# Designing a minibinder against a Brevibacillus terminase

The target is a terminase from Brevibacillus, possibly a single domain of it: MIERGGWAGEYNVTVRKSDGTETKLHIKNMITDAGLNFLRDGLSGKHSDLKIKYLALGDSDDPVQRNQTKLANERFRIAFAAQEDGGTGVLRSVCAIPDDEALFHIRELGIFAGQEADQNQNTGIMVSRILFDFDKSRESVPFTLRFERIDTIGRL

Our starting binder has 66 residues: DDSEEIVAVRFEDENGSPIYKLFMAYNDEEFISLALKYLAGRFDGDRDEAYEELEDNEVEFYFSDD

Folding the sequences together gives this model.
Amino acid sequence: MIERGGWAGEYNVTVRKSDGTETKLHIKNMITDAGLNFLRDGLSGKHSDLKIKYLALGDSDDPVQRNQTKLANERFRIAFAAQEDGGTGVLRSVCAIPDDEALFHIRELGIFAGQEADQNQNTGIMVSRILFDFDKSRESVPFTLRFERIDTIGRL
Amino acid sequence: DDSEEIVAVRFEDENGSPIYKLFMAYNDEEFISLALKYLAGRFDGDRDEAYEELEDNEVEFYFSDD
């Protein structure tokens, strides 16, 4: 009998207009090759800091490839404000981007982890990249974005 | 009242990976026009054909509920 595990990433996204109206969507994604190797290297002791730290946004629509290690053109990042256990093998990480930040046409989103991840762009191990297309550039039409990132280590 | 509604749609990139695109549109007609323009104008403005193609590509529609 062979048991197998997997790492799955998901996002719950809330877009809020200034009048309080909300649009919500659920996004599933693939974990990058770099993310899988990062987890492996944590298990072997090559990495001691496995924390998922930043959500980053960029304006490139380059197609997703599993071997990508960074956003094609990162323009913004924010640290997760909270991380909570969501049950067996489940981590829930949350952040919110105010209506006056990330004022550009968002086309890509990445999740960055590890010892080298800090507030500077292109730092850390990118464990997830998705194409998320939302034009937040119009200052006259302000939006707040809330992201809930869910990482599940589970049985296949 | 006169504010744009957000319509979230799932497309695919060249590699078959999803693209989650949020359109800001005042009504269904504007949304179809924007989606059609994004899909490179394939539907020549035909609203029924545009919906059919969007459904055939497994595009999901999300509307504001407030």

The site is an exposed target strand and its surroundings. The binder's second strand pairs with it through backbone hydrogen bonds to target L131 and D133. Nearby, the target offers a largely nonpolar patch including V15, T23, L25, F134 and F143, and a loop carrying P63 and V64.

All structures and outcomes here are computed, not measured. Each candidate is made from, and compared with, the best design so far: the template.

## 1. I6G and S17L

Do I6G and S17L hurt binding? Yes, predicted binding suffers badly, and no reliable complex emerges. In the template, first-strand I6 rests against target V15, T23 and F143, while second-strand S17 meets target V64. Glycine removes a nonpolar side chain and loosens strands, a plausible cause, though the substitutions are not separated.

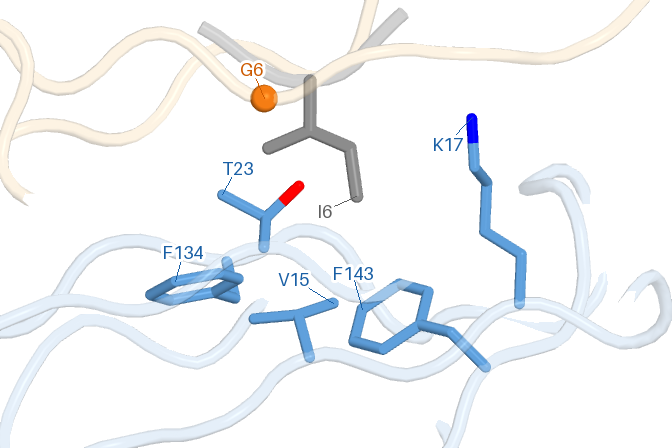
I6G beside target V15, T23 and F143, with the old side chain gray, the new orange and target residues blue. Dashes in these pictures mark polar contacts in a single prediction; the description keeps to bonds found in a majority of the models.

## 2. I6E and Y62F

How would you characterise binding with I6E and Y62F? Severely impaired, in the prediction, with no dependable placement of the binder. Its loop residue Y62 only grazes target K24 and H26 in the template, so suspicion falls on glutamate bringing charge into I6's nonpolar surroundings.

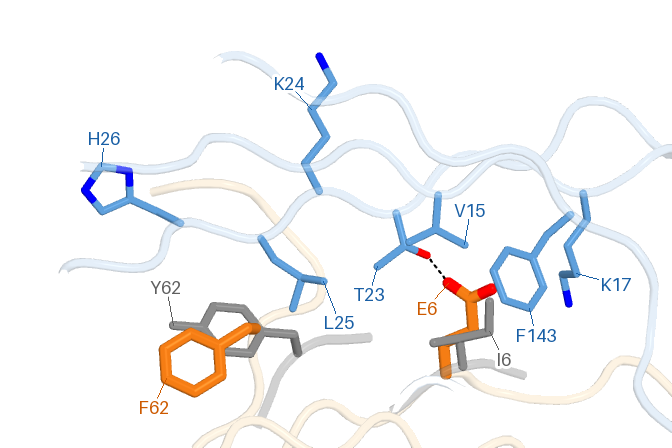
I6E and Y62F with target V15, T23, K24, H26 and F143.

## 3. I6T

What does I6T do to complex formation? It is predicted to be strongly disfavoured, with no convincing bound arrangement. Threonine branches like isoleucine but is smaller and carries a hydroxyl. This lone substitution suggests that the patch around target F143 needs a nonpolar partner.

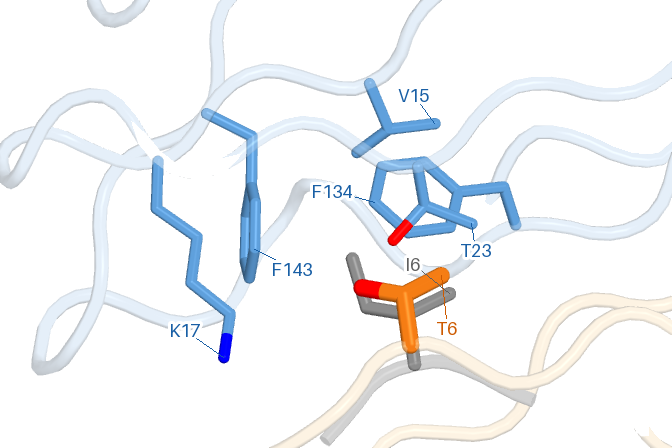
I6T among target V15, T23, F134 and F143.

## 4. A8P and M24K

Do A8P and M24K make the binder bind better? Yes, predicted binding goes up, and this becomes the template. On the first strand, A8 only brushes target L25, whereas proline's ring settles against T23 and L25.

On the second strand, M24 lies against target D135, R138 and F143. Lysine keeps F143, meets F134 and hydrogen-bonds to the D135 backbone. Either substitution could explain the gain, which comes despite binder I6 losing target V15.

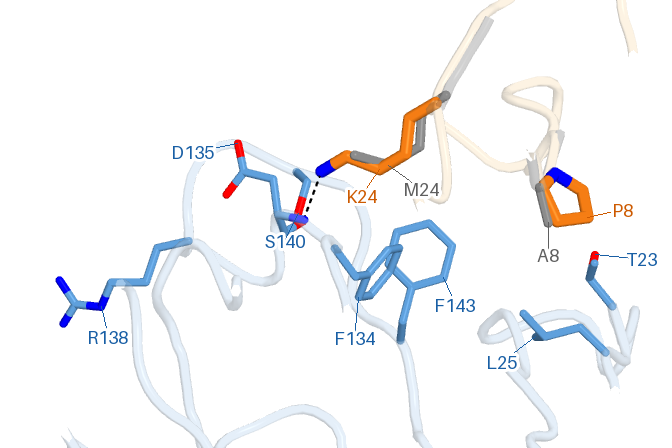
M24K and A8P with target T23, L25, F134, D135 and F143.

## 5. D2N

Does D2N hurt binding? No, predicted binding is essentially unchanged, and the template stays. In the binder's opening loop, D2 hydrogen-bonds to target K17 and S18 but sits against the like-charged D19. Asparagine makes no lasting contact, so lost bonds and relieved repulsion may cancel.

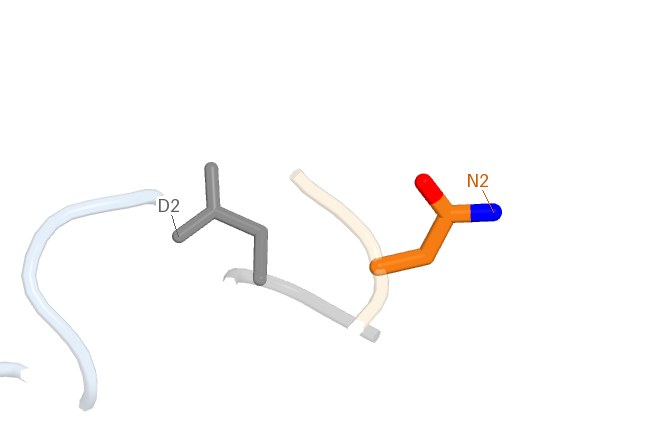
D2N, with the old binder laid onto the new pose and no target residue close enough to draw.

## 6. K21R and D65Q

How does binding fare with K21R and D65Q? It is predicted to be impaired. Arginine preserves second-strand K21's packing and salt bridge with target D133, while loop residue 65 loses only a glancing touch on target H26. These contacts do not readily explain the decline.

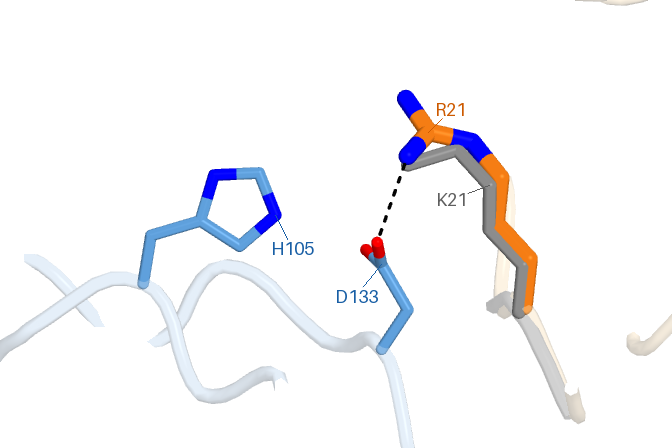
K21R beside target H105 and D133.

## 7. E14L, I19D and K21M

What would you predict for E14L, I19D and K21M? Complex formation is computed to be strongly disfavoured, leaving no trustworthy pose. The template sets loop residue E14 against target P63, second-strand I19 against L131, and K21 against D133. Putting charge beside a leucine and removing a salt bridge could both be costly, but we cannot apportion blame.

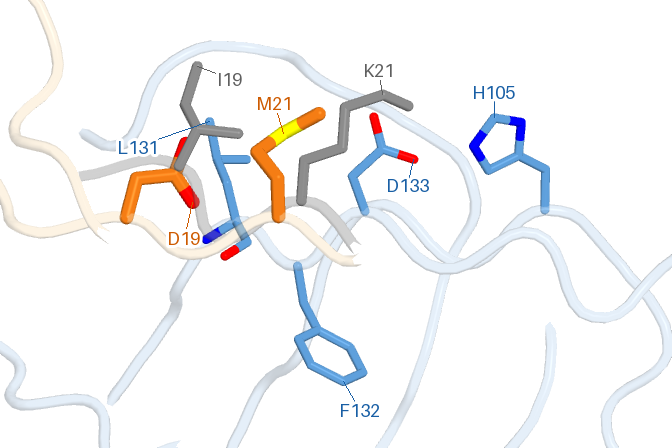
K21M and I19D with target H105, L131, F132 and D133.

## 8. D2K, N15D and Y38E

Is binding better with D2K, N15D and Y38E? No, it is predicted to be far worse. K2 loses D2's contacts. In a binder loop, aspartate lacks the amide that N15 can offer the target's V64 backbone, and that hydrogen bond disappears. Neighbouring D13 and E14 lose contacts too. Meanwhile, helix position 38, previously without stable contact, brings negative charge near target D133. Both the disturbed loop and repulsion may contribute.

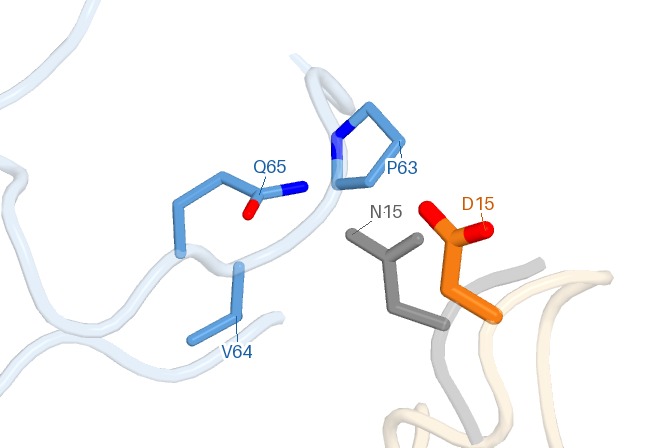
N15D beside target P63, V64 and Q65.

## 9. I19V and Y20Q

Do I19V and Y20Q hurt binding? Yes, severely in the prediction, and the binder finds no reliable position. Template Y20 lies against target L25 and I27 while its backbone pairs with L131 and D133. Glutamine could keep those backbone bonds, so the missing ring is a likely culprit, although shortening I19 beside target L131 may also matter.

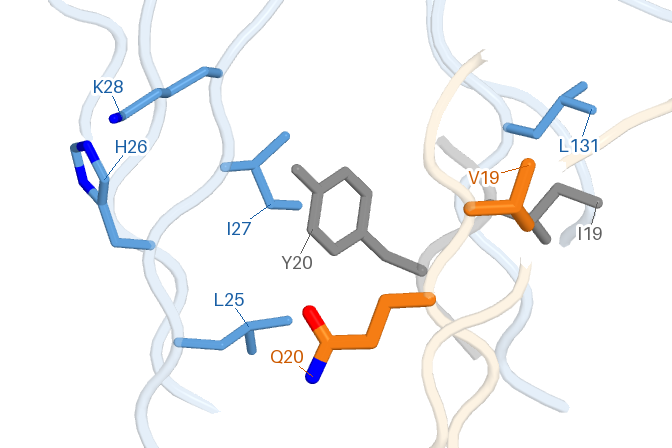
Y20Q and I19V laid onto the earlier design's pose, with target L25, I27 and L131.

## 10. K21Y and D65Q

How would you describe binding with K21Y and D65Q? Greatly impaired, as modelled, with no credible complex. Candidate 6 shares D65Q and suffers less, so tyrosine suits position 21 less well than arginine, probably because it cannot form a salt bridge with target D133.

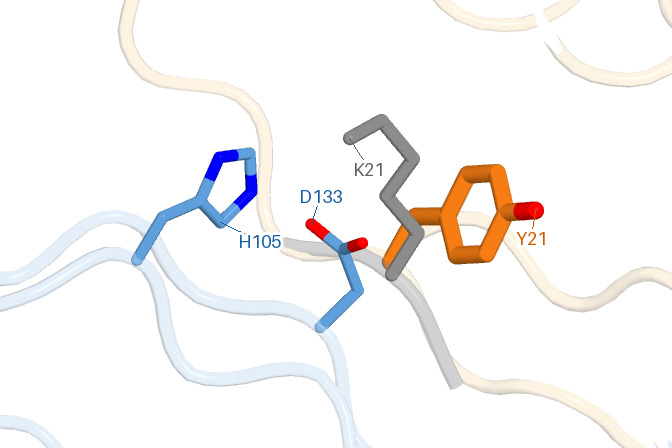
K21Y beside target H105 and D133.

## 11. N15A and K24D

How do N15A and K24D affect complex formation? It is predicted to be disfavoured. Alanine loses the hydrogen bond to target V64, and binder D13 lets go of target P63, V64 and L131. D24 merely skims target V141 and F143, without lysine's packing or bond to D135. Losses at either end of the paired strand could be responsible.

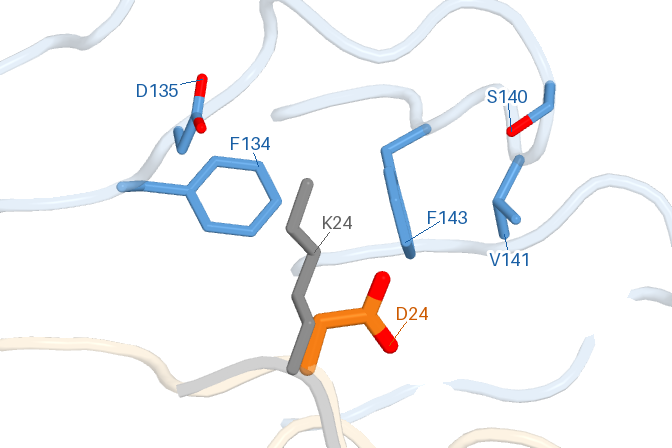
K24D with target F134, D135, V141 and F143.

## 12. S17Y

Does S17Y make the binder bind better? Yes, predicted binding rises, and we have a new template. Serine touches only target V64, while tyrosine also reaches M30. The ring's broader nonpolar contact probably supplies the gain, even though binder Y20 loses target L25.

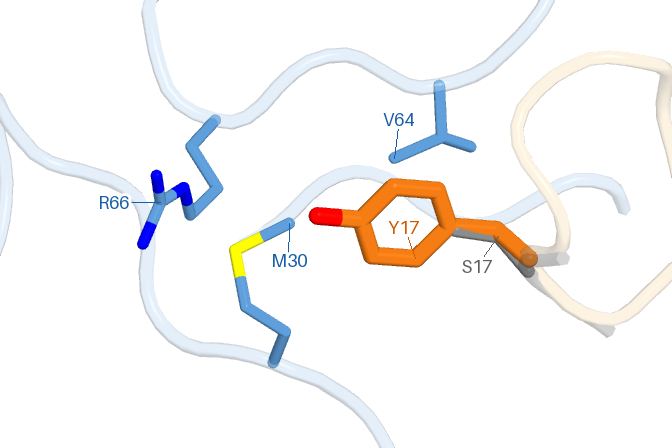
S17Y beside target M30, V64 and R66.

## 13. P8L and Y62E

Do P8L and Y62E hurt binding? Yes, predicted binding falls sharply, with no well-defined complex. Leucine may fit poorly where the compact P8 meets target T23 and L25. Y62 has no lasting target contact in this template, but a charge there could still affect the binder's fold.

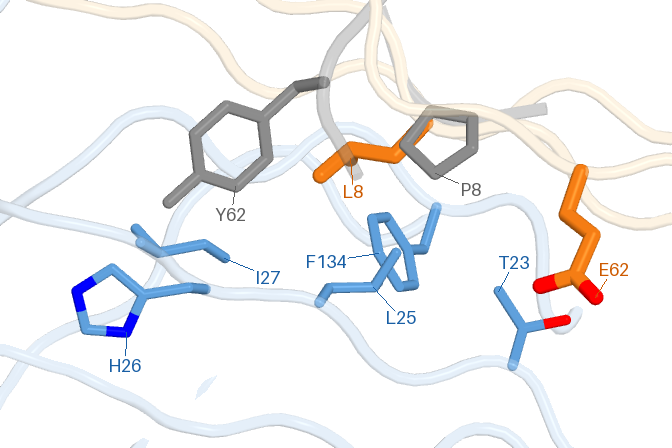
P8L and Y62E with target T23, L25, H26 and I27.

## 14. I6V, L34K and L39I

How would you characterise binding with I6V, L34K and L39I? Improved, by prediction, and all three enter the template. Valine keeps I6's contacts with target T23 and F143, consistent with a need for nonpolar packing there.

Helix positions 34 and 39 make no stable target contact before or after. Yet binder R42 gains a salt bridge with target D61 and a hydrogen bond to its backbone, and binder Y20 regains target L25. The helix may settle differently, but no single substitution can take credit.

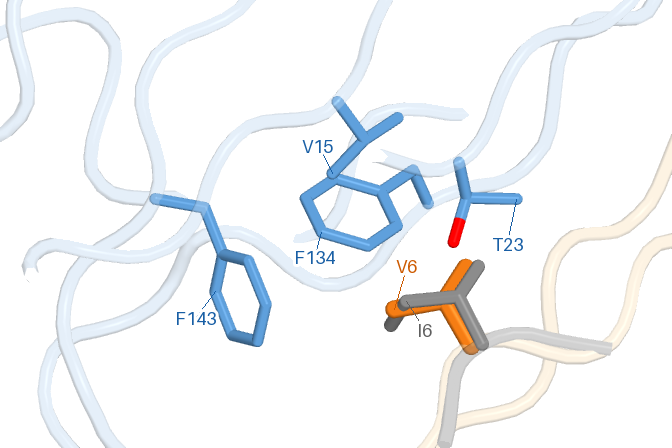
I6V among target V15, T23, F134 and F143.

## 15. G45L and S64E

What do you expect from G45L and S64E? Complex formation is predicted to be favoured, and both are carried forward. Neither loop position engages the target consistently before or after, so the contacts leave this gain unexplained.

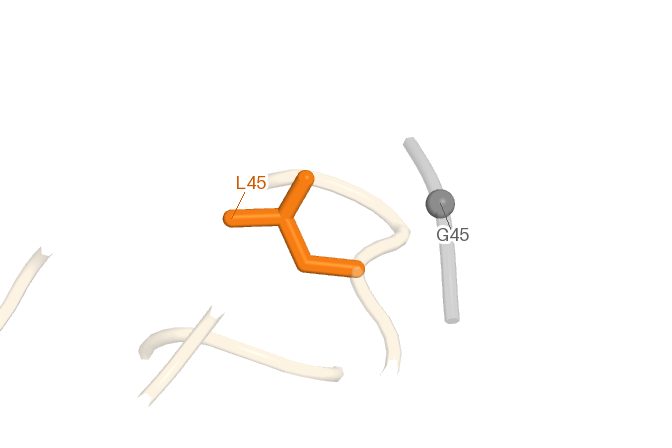
G45L, with the old binder laid onto the new pose and no target residue near enough to show.

## 16. S3K and S33E

Do S3K and S33E improve binding? No, predicted binding stays about the same, and the template stands. Loop residue 3 gives up a faint touch on target K17, and helix residue 33 has no persistent contact either way.

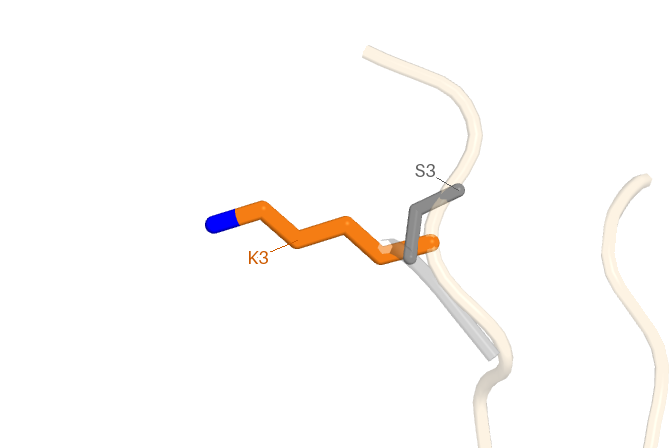
S3K, with no target residue within drawing distance.

## 17. I32V and D65L

Do I32V and D65L hurt binding? No, computed binding is essentially unchanged, and neither is kept. Helix position 32 and loop position 65 lack sustained target contact in both designs, which fits that indifference.

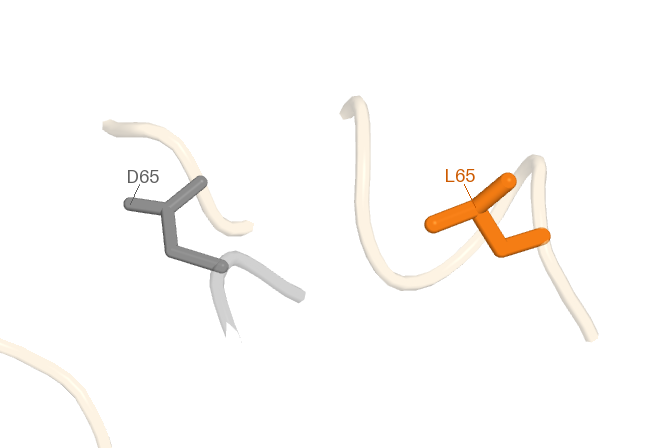
D65L, with the old binder laid onto the new pose and no target residue close enough to appear.

## What does this target want?

The best design is candidate 15, predicted to bind far better than the start, with a confidently modelled interface. It carries I6V, A8P, S17Y, M24K, L34K, L39I, G45L and S64E: DDSEEVVPVRFEDENGYPIYKLFKAYNDEEFISKALKYIAGRFDLDRDEAYEELEDNEVEFYFEDD

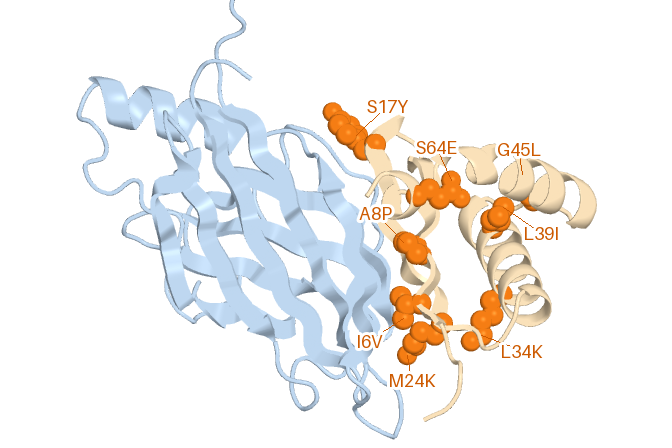
The whole final complex, with the target pale blue, the binder pale orange and side chains that differ from the start as orange spheres.

The predictions favour a binder strand paired with target L131 and D133 through Y20 and L22, with nonpolar packing from I19, Y20 and L22. They favour tyrosine at 17 against target M30 and V64, and valine or isoleucine at 6 against T23 and F143. With less certainty, since these were changed only in combinations, they favour proline at 8, lysine at 21 opposite target D133, and lysine at 24 reaching the D135 backbone. Binder D13 and N15 add hydrogen bonds to target V64, and R42 pairs with target D61.

The predictions argue against glycine or polar residues at 6, most directly threonine, and against losing the positive charge at 21. Combined substitutions also caution against acidic residues at 19, 24 or 38, leucine at 8, and removing N15's amide or Y20's ring.